# Nanobody mutants against 6-carboxy-5,6,7,8-tetrahydropterin synthase

The target was 6-carboxy-5,6,7,8-tetrahydropterin synthase from Eubacteriales.

Target sequence: MKCYKIKYRLGITHSVDNNEKHKHNHILEGEIFAKPSDDDFVEFSDMENMVNETLEEYKNKYLNDLEEFNGDANIENVGEVFWKKLFRVFEKNGWALIRLEIGENPLRIYSVSTEEIRM

Starting nanobody, numbered sequentially along the chain: QVQLVESGGGLVQPGRSLRLSCAASGYDGTIFLMAWYRQAPGKQRELVASILKRGLTVYADSVKGRFTISRDNGKNTVYLQMNSLKPEDTAVYYCNVGIYKYWGQGTQVTVSS

Predicted complex (target, then binder):
């Protein structure tokens, strides 16, 4: 089974307590694992384009104000919102989203996966 | 050998409801991702909804707010509650397990006046 991985970065602002006076900037970093449903020619640029175009609307935004976050911009909820959007986008383009990882730093990573993560 | 048994399809009038079920057997352990796809005549199969073991759901835009996916982890069974059905929902609905790996035979849903 072919599986492709890319890394992504996205600048955002958020506040953990939903208080705009406590907002701060972050560069979110993560990884996306996906596979095409067809083994024809695929390129990393196709996958990168899907991710970048989908996440562009969040770039440099105060996430707490966006309806899909419902005032909750902690990393877990951000990851689940991204999962929902990317899952649909990948499916529409003939790809299966396998795993999404997201973190504010490399030591604390939230992960959503379609398969059991073995520790 | 993994088997997927779908049920609950049928012919209904617009605005009515149907509930689909898919029971998976022969799978070792609890299935992590369960999904419903549909295929209308002359169209490609498309995602309707998916659900992870821990309850995280994804819906196609065309069904969001009308359809609800749910699961019983103990039975490896996934459900699709389809409310406010429209003629555009007419399709064969397929249960999927294991990222395109296991498919049911499909159940016909026809919405017609």
């Amino acid at each position: 089974m072919k599986c492709y991985k890319i890394k992504y970065r996205l600048g955002i602002t958020h506040s953990v307590d939903n208080n705009e006076k406590h907002k701060h900037n972050h560069i979110l970093e993560g990884e996306i694992f996906a596979k095409p449903s067809d083994d024809d020619f695929v390129e990393f640029s196709d996958m990168e384009n899907m991710v970048n175009e989908t996440l562009e609307e969040y770039k440099n935004k105060y996430l707490n104000d966006l309806e899909e976050f419902n005032g909750d911009a902690n990393i877990e909820n951000v990851g689940e919102v991204f999962w929902k959007k990317l899952f649909r986008v990948f499916e529409k383009n003939g790809w299966a989203l396998i795993r999404l990882e997201i973190g504010e730093n490399p030591l604390r990573i939230y992960s959503v996966s379609t398969e059991e993560i073995r520790m | 050998q993994v088997q997927l048994v779908e049920s609950g399809g049928g012919l209904v009038q617009p605005g009515r409801s149907l509930r689909l079920s898919c029971a998976a057997s022969g799978y070792d352990g609890t299935i992590f991702l369960m999904a419903w796809y549909r295929q209308a005549p002359g169209k490609q199969r498309e995602l309707v909804a998916s659900i992870l073991k821990r309850g995280l759901t994804v819906y196609a835009d065309s069904v969001k707010g009308r359809f609800t996916i749910s699961r019983d982890n103990g039975k490896n069974t996934v459900y699709l509650q389809m409310n406010s059905l429209k003629p555009e929902d007419t399709a064969v609905y397929y249960c999927n397990v294991g990222i395109y790996k296991y498919w049911g035979q499909g159940t016909q849903v026809t919405v017609s006046s």

All structures and binding outcomes described here were predicted by computation, and none was measured.

## CDR2 and the target helix

The first mutant combined S50D and L56D, and its computed binding was far weaker than that of the starting design, the initial baseline. Both positions lie in the binder's CDR2, where Ser50 had rested against target Phe87, and Leu56 against Glu80, Trp83 and Lys84 of the same helix. The mutant could not be placed reliably on the target. Burying carboxylates against aromatic rings is costly, and Asp56 may also have been repelled by Glu80, but the two effects could not be separated.

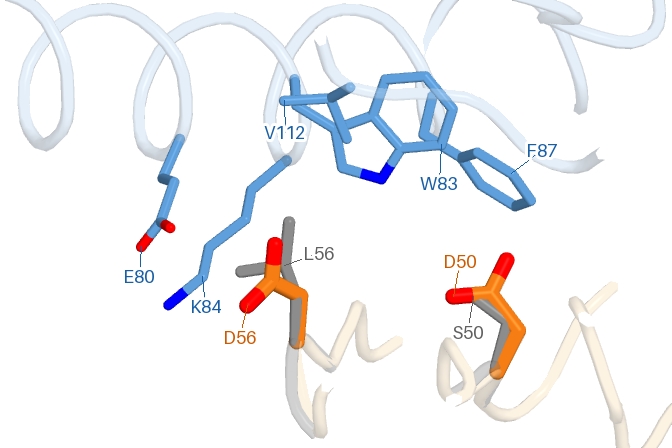
S50D and L56D laid onto the baseline pose near target Glu80, Trp83, Lys84 and Phe87, with old side chains in gray, new ones in orange and target residues in blue. Only one of the repeated predictions is pictured each time, with dashes for its possible hydrogen bonds; only those that persist from model to model count as bonds in the text.

Following K53N, predicted binding was enhanced. Neither the lysine nor the asparagine at this CDR2 position made a lasting contact with the target, so the contacts did not explain the gain. Removing a positive charge or changing the loop's preferred shape may have helped indirectly. Asn53 was carried forward in the new baseline.

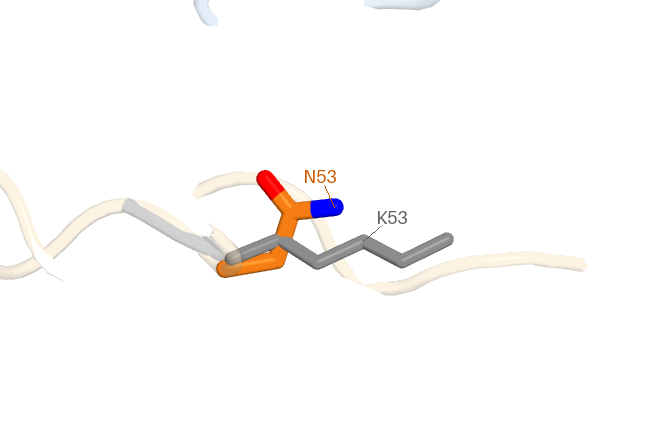
K53N, with no target residue close enough to be drawn.

## CDR3 and CDR2 on either side of Phe87

For L56F with Y100F, the predicted binding outlook was strongly negative. Binder Tyr100, in CDR3, had lain against target Ser37 and Ala96 and formed a hydrogen bond to Glu91. Phenylalanine keeps the ring but lacks the hydroxyl that suits a carboxylate partner, while at position 56 it puts a larger, rigid group where leucine had met the helix. Either change could explain why no dependable complex emerged.

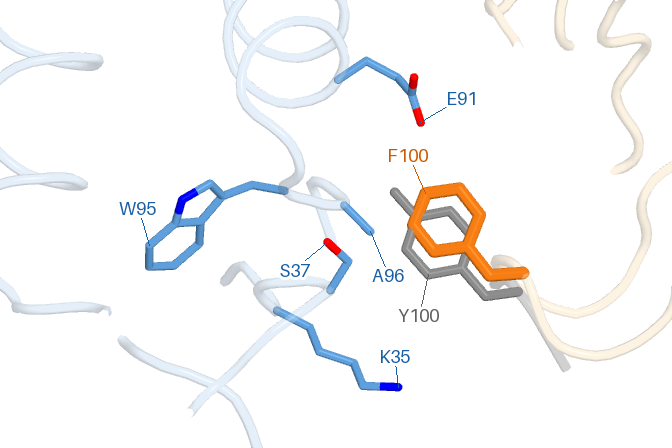
Y100F among target Lys35, Ser37, Glu91, Trp95 and Ala96.

Modelled binding strength for the I99L mutant seemed about level with the baseline. In CDR3, Ile99 had touched target Lys35, Ile98 and Thr114, and its backbone had formed a hydrogen bond to Lys35. Leu99 kept Ile98 and picked up Ala96 while letting the others go. The two isomers apparently offered comparable ways of covering this nonpolar stretch of strand, and the baseline kept Ile99.

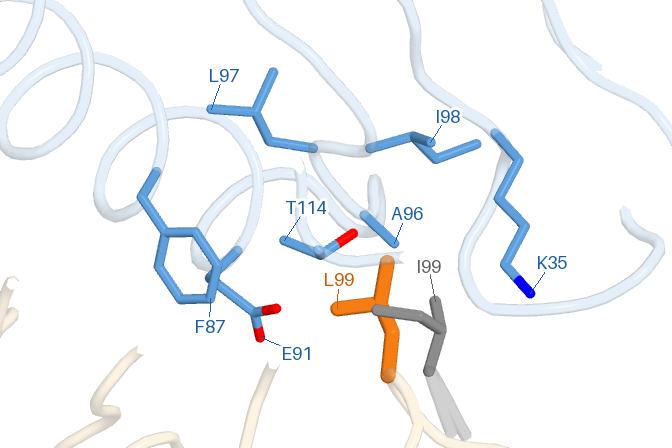
I99L beside target Lys35, Ala96, Ile98 and Thr114.

## The aromatic patch and the Thr114 loop

In the predictions, L52I with V58I appeared to compromise binding severely. Within CDR2, Leu52 had spanned target Trp83 and Thr114, and Val58 had sat against Lys84, Phe87 and Arg88. The mutant had no well-defined position on the target, although both mutations preserved hydrophobic character. One moves a branch closer to the backbone and the other adds a carbon, so at least one of these sites seemed sensitive to exact shape.

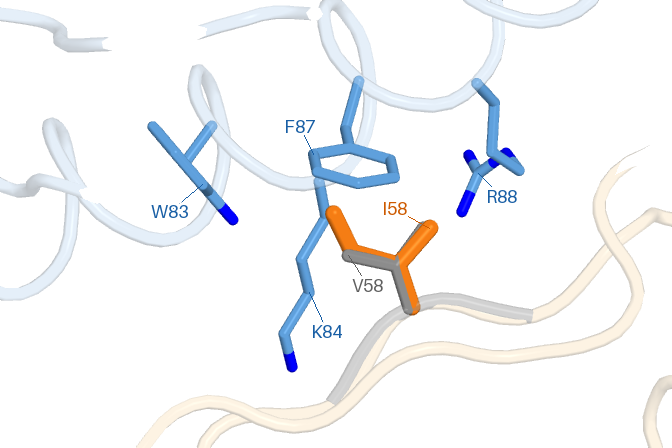
V58I laid onto the baseline pose near target Trp83, Lys84, Phe87 and Arg88.

Given L52S alone, the mutant was expected to fall far short of the baseline in binding. Serine is too short and polar to replace leucine's cover over target Trp83 and Thr114, and the prediction no longer settled on a complex. This single mutation showed that binder position 52 mattered in its own right, probably as a nonpolar bridge between the target's helix and the adjoining loop.

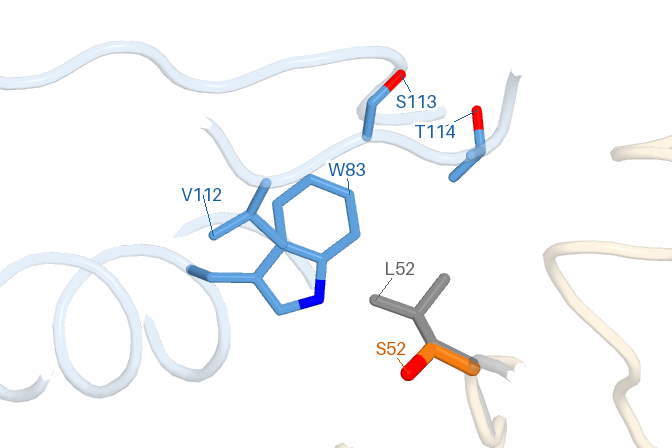
L52S laid onto the baseline pose near target Trp83, Val112, Ser113 and Thr114.

The computed result for F32E with S50E was much weaker binding. Binder Phe32, in CDR1, had lain along target Thr114, Glu115 and Glu116, and Ser50 had touched Phe87. No trustworthy arrangement was found for the mutant. Glu32 would bring negative charge to an already acidic loop, and Glu50 would crowd a charge against an aromatic ring. Both were plausible liabilities, though neither was tested alone.

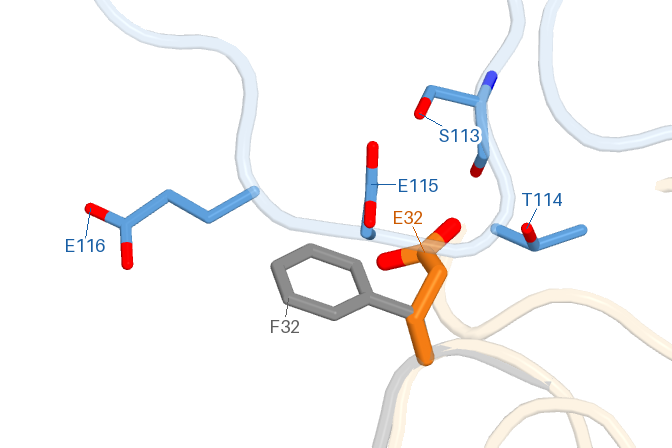
F32E laid onto the baseline pose near target Ser113, Thr114, Glu115 and Glu116.

Following L56N, predicted binding was sharply reduced. Binder Leu56 had fitted against target Glu80, Trp83 and Lys84, whereas the asparagine mutant could not be docked with any certainty. Asparagine has a similar branched outline but ends in a polar amide. Despite its charged neighbours, this site therefore seemed to need a hydrocarbon surface, presumably to meet the tryptophan ring and the nonpolar stems of the glutamate and lysine.

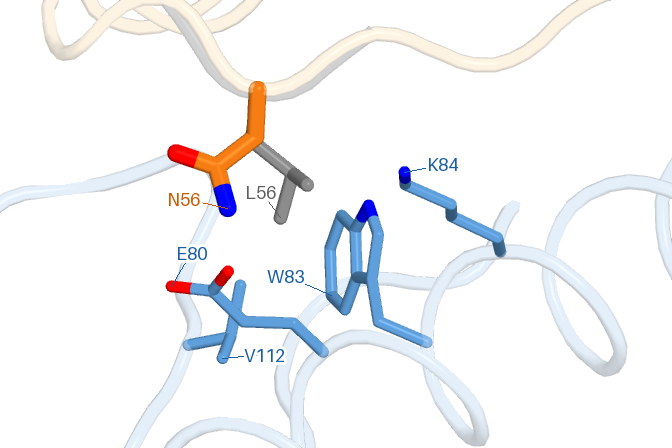
L56N laid onto the baseline pose near target Glu80, Trp83, Lys84 and Val112.

For L33I with L56F, the modelled outlook for binding was strongly negative. Leu33, in CDR1, had contacted target Phe87 and Thr114, and Leu56 had held its usual place by Trp83. Again the mutant found no reliable placement. Both mutants containing Phe56 had now fared badly, which cast suspicion on a bulky ring there. Each carried a second mutation, however, and the altered branching of Ile33 could also have contributed.

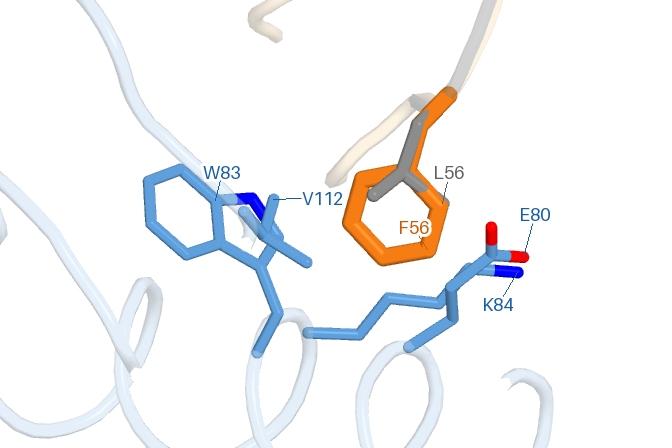
L56F laid onto the baseline pose near target Glu80, Trp83, Lys84 and Val112.

Predicted binding strength for the L56M mutant seemed lower than for the baseline. Met56 still reached target Glu80 and Trp83, but it exchanged Lys84 for Val112. A flexible nonpolar chain thus preserved the complex where asparagine had not, yet did not match leucine. The likely inference was that the site favored both hydrophobicity and a compact, branched shape, and Leu56 stayed.

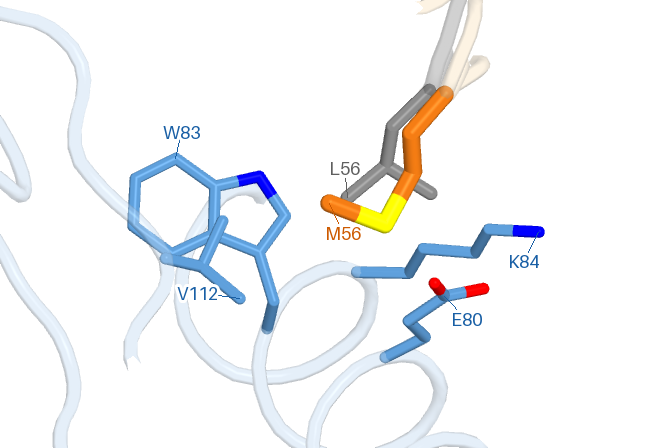
L56M among target Glu80, Trp83, Lys84 and Val112.

As modelled, S50I with Y100M appeared to compromise binding heavily. The small Ser50 had sat against target Phe87, and Tyr100 had combined contact at Ser37 and Ala96 with its hydrogen bond to Glu91. The mutant yielded no credible complex. Isoleucine may have been too large for the space beside Phe87, while methionine offers neither tyrosine's ring nor its hydroxyl. The loss could not be assigned to one of them.

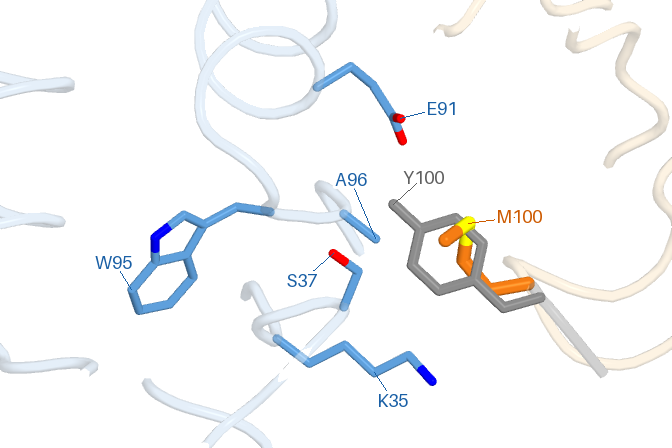
Y100M laid onto the baseline pose near target Lys35, Ser37, Glu91, Trp95 and Ala96.

## The CDR2 rim and the CDR1–CDR3 surface

Given R54K, the mutant was expected to roughly equal the baseline in binding. Binder Arg54, in CDR2, had formed a salt bridge with target Glu80 and a hydrogen bond to Tyr110, and had leaned on Val112. Lys54 kept the charge but held no persistent contact. Since this cost little, the arginine's interactions were probably peripheral, as exposed polar contacts competing with water often are. The baseline was unchanged.

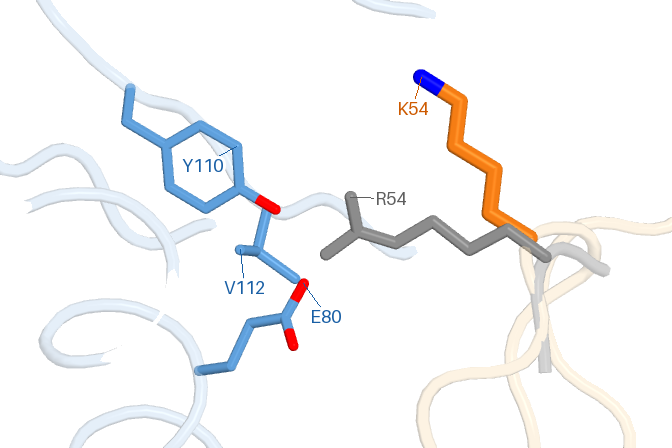
R54K near target Glu80, Tyr110 and Val112.

For L33Q with I99R, the computation gave far weaker binding. Leu33 had covered target Phe87 and Thr114, while Ile99 had met Lys35, Ile98 and Thr114. The mutant had no dependable position on the target. Together the mutations put an amide and a positive charge into a largely nonpolar region, and Arg99 may also have been repelled by Lys35. Their individual contributions remained unknown.

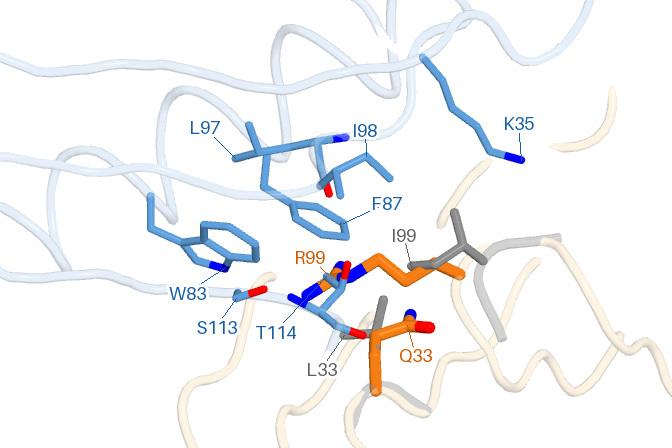
L33Q and I99R laid onto the baseline pose near target Lys35, Phe87, Ile98 and Thr114.

Following L33F, modelled binding was enhanced. Phe33 touched the same target residues as leucine had, Phe87 and Thr114, but with a broader aromatic surface. Binder Ile99 also gained contact with Phe87 and Ala96, suggesting that CDR1 and CDR3 now closed more snugly around the target's ring. Meanwhile Arg54 lost its salt bridge to Glu80 and its contact with Val112, further evidence that these were dispensable. Phe33 joined Asn53 in the baseline.

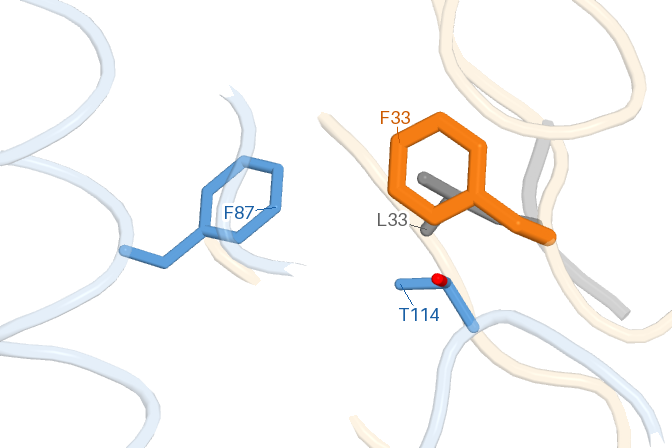
L33F against target Phe87 and Thr114.

For I99M, the predicted binding outlook was negative. Met99 retained isoleucine's contacts with target Phe87, Ala96 and Thr114, but touched Leu97 in place of Ile98. Elsewhere, binder Leu52 reached Ser113 and Tyr100 gained a hydrogen bond to Ser37, yet these additions did not produce a better design. The contacts alone gave no clear reason, although a branched side chain may fill this site better than a flexible, linear one. Ile99 was retained.

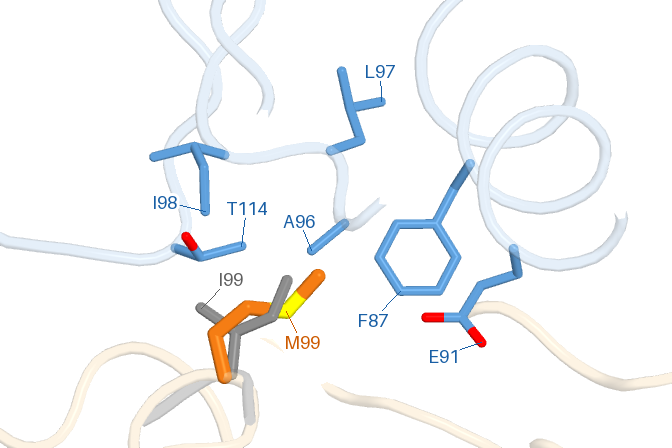
I99M among target Phe87, Ala96, Leu97, Ile98 and Thr114.

Computed binding strength for the mutant with R54T and I99L seemed higher than for the baseline. Thr54 gave up the arginine's remaining hydrogen bond to target Tyr110 and made no regular contact of its own. Leu99 met the same partners as Ile99: Phe87, Ala96, Ile98 and Thr114. The contacts therefore left the gain unexplained. I99L had been neutral earlier, but that was before Phe33 was present, so neither mutation could take sole credit. Both were carried forward.

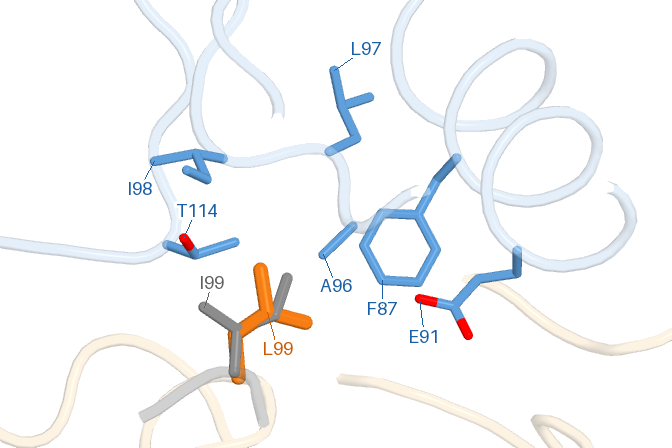
I99L among target Phe87, Ala96, Ile98 and Thr114.

According to the predictions, F33T with L56R appeared to compromise binding greatly. Phe33 had covered target Phe87 and Thr114, and Leu56 had rested on Glu80, Trp83 and Lys84. No convincing complex was obtained. Threonine would remove most of the surface offered to Phe87, while arginine, although able in principle to pair with Glu80, would bring bulk and like charge beside Lys84. Either could have been responsible.

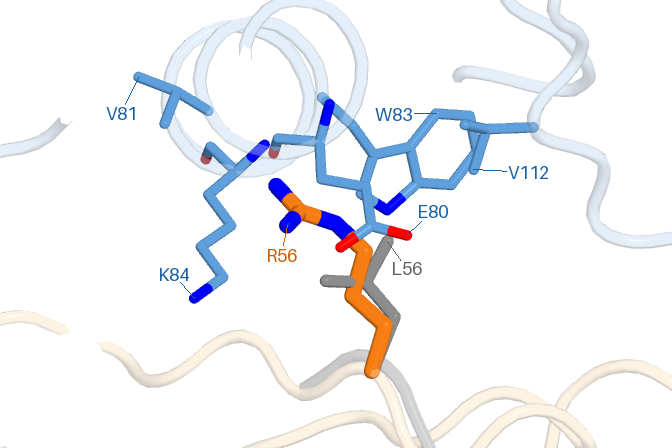
L56R laid onto the baseline pose near target Glu80, Trp83, Lys84 and Val112.

Given F33L, the mutant was expected to fall short of the baseline in binding. The restored leucine still touched target Phe87 and Thr114, but binder Leu99 lost Phe87 and Ile98, and framework Leu47 lost Glu91. This reversal supported the earlier reading that the larger ring at position 33 helped its neighbours seat against the target. Phe33 was kept.

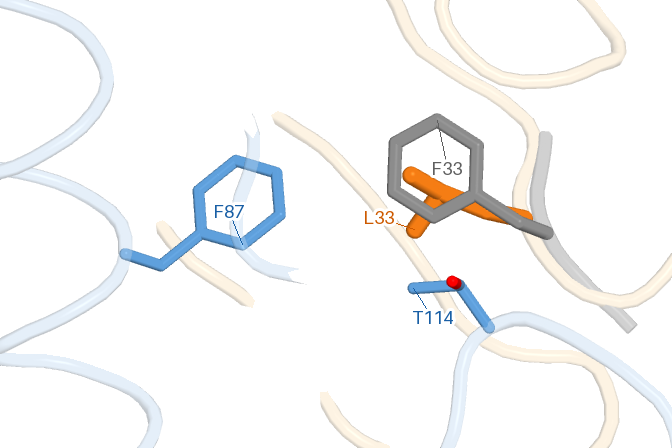
F33L beside target Phe87 and Thr114.

## The assembled interface

The best design overall carried L33F, K53N, R54T and I99L. It was predicted to bind far better than the starting nanobody, and its interface was modelled with confidence.

Final sequence: QVQLVESGGGLVQPGRSLRLSCAASGYDGTIFFMAWYRQAPGKQRELVASILNTGLTVYADSVKGRFTISRDNGKNTVYLQMNSLKPEDTAVYYCNVGLYKYWGQGTQVTVSS

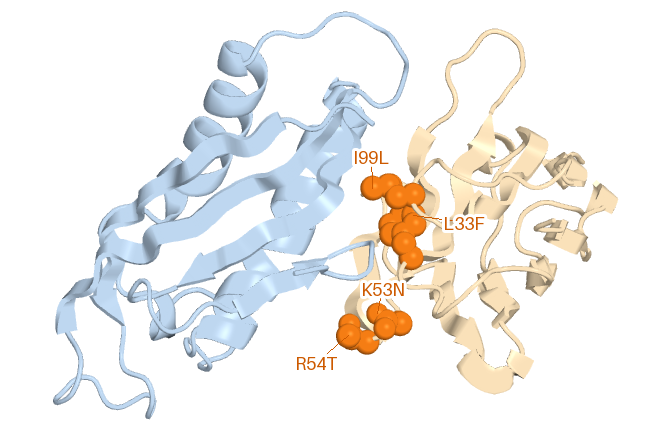
The whole final complex, with the target in pale blue, the binder in pale orange and the side chains that differ from the start as orange spheres.

The predictions favored a closely fitted nonpolar surface around target Phe87 and Trp83. Phe87 was surrounded by binder Phe33, Leu47, Ser50, Val58 and Leu99. Phenylalanine was preferred to leucine at position 33, and position 99 did well with leucine or isoleucine but less well with methionine. Over Trp83, leucines at 52 and 56 were preferred to every alternative tried, with single mutations showing the cost of Ser52, Asn56 and Met56.

Around this core, binder Tyr37 and Tyr100 formed hydrogen bonds to target Glu91, Tyr100 also bonded to Ser37, and Phe32 covered the loop from Thr114 to Glu116. Phe32, Ser50, Val58 and Tyr100 were changed only in pairs, all with poor results, so keeping them is prudent although their individual importance was not established. The framework charges were never varied: binder Asp61 paired with target Arg88 at the start and Lys92 at the end, and binder Lys64 remained near the like-charged Arg88.

The CDR2 rim was more forgiving, and the best design had small, neutral polar residues at 53 and 54 with no salt bridge from there to Glu80. Overall, the predictions favored an aromatic ring at 33, branched aliphatic side chains at 52, 56 and 99, and tyrosines kept beside Glu91. They argued against putting polar or charged groups into the nonpolar core, and against assuming that one hydrophobic side chain can stand in for another there.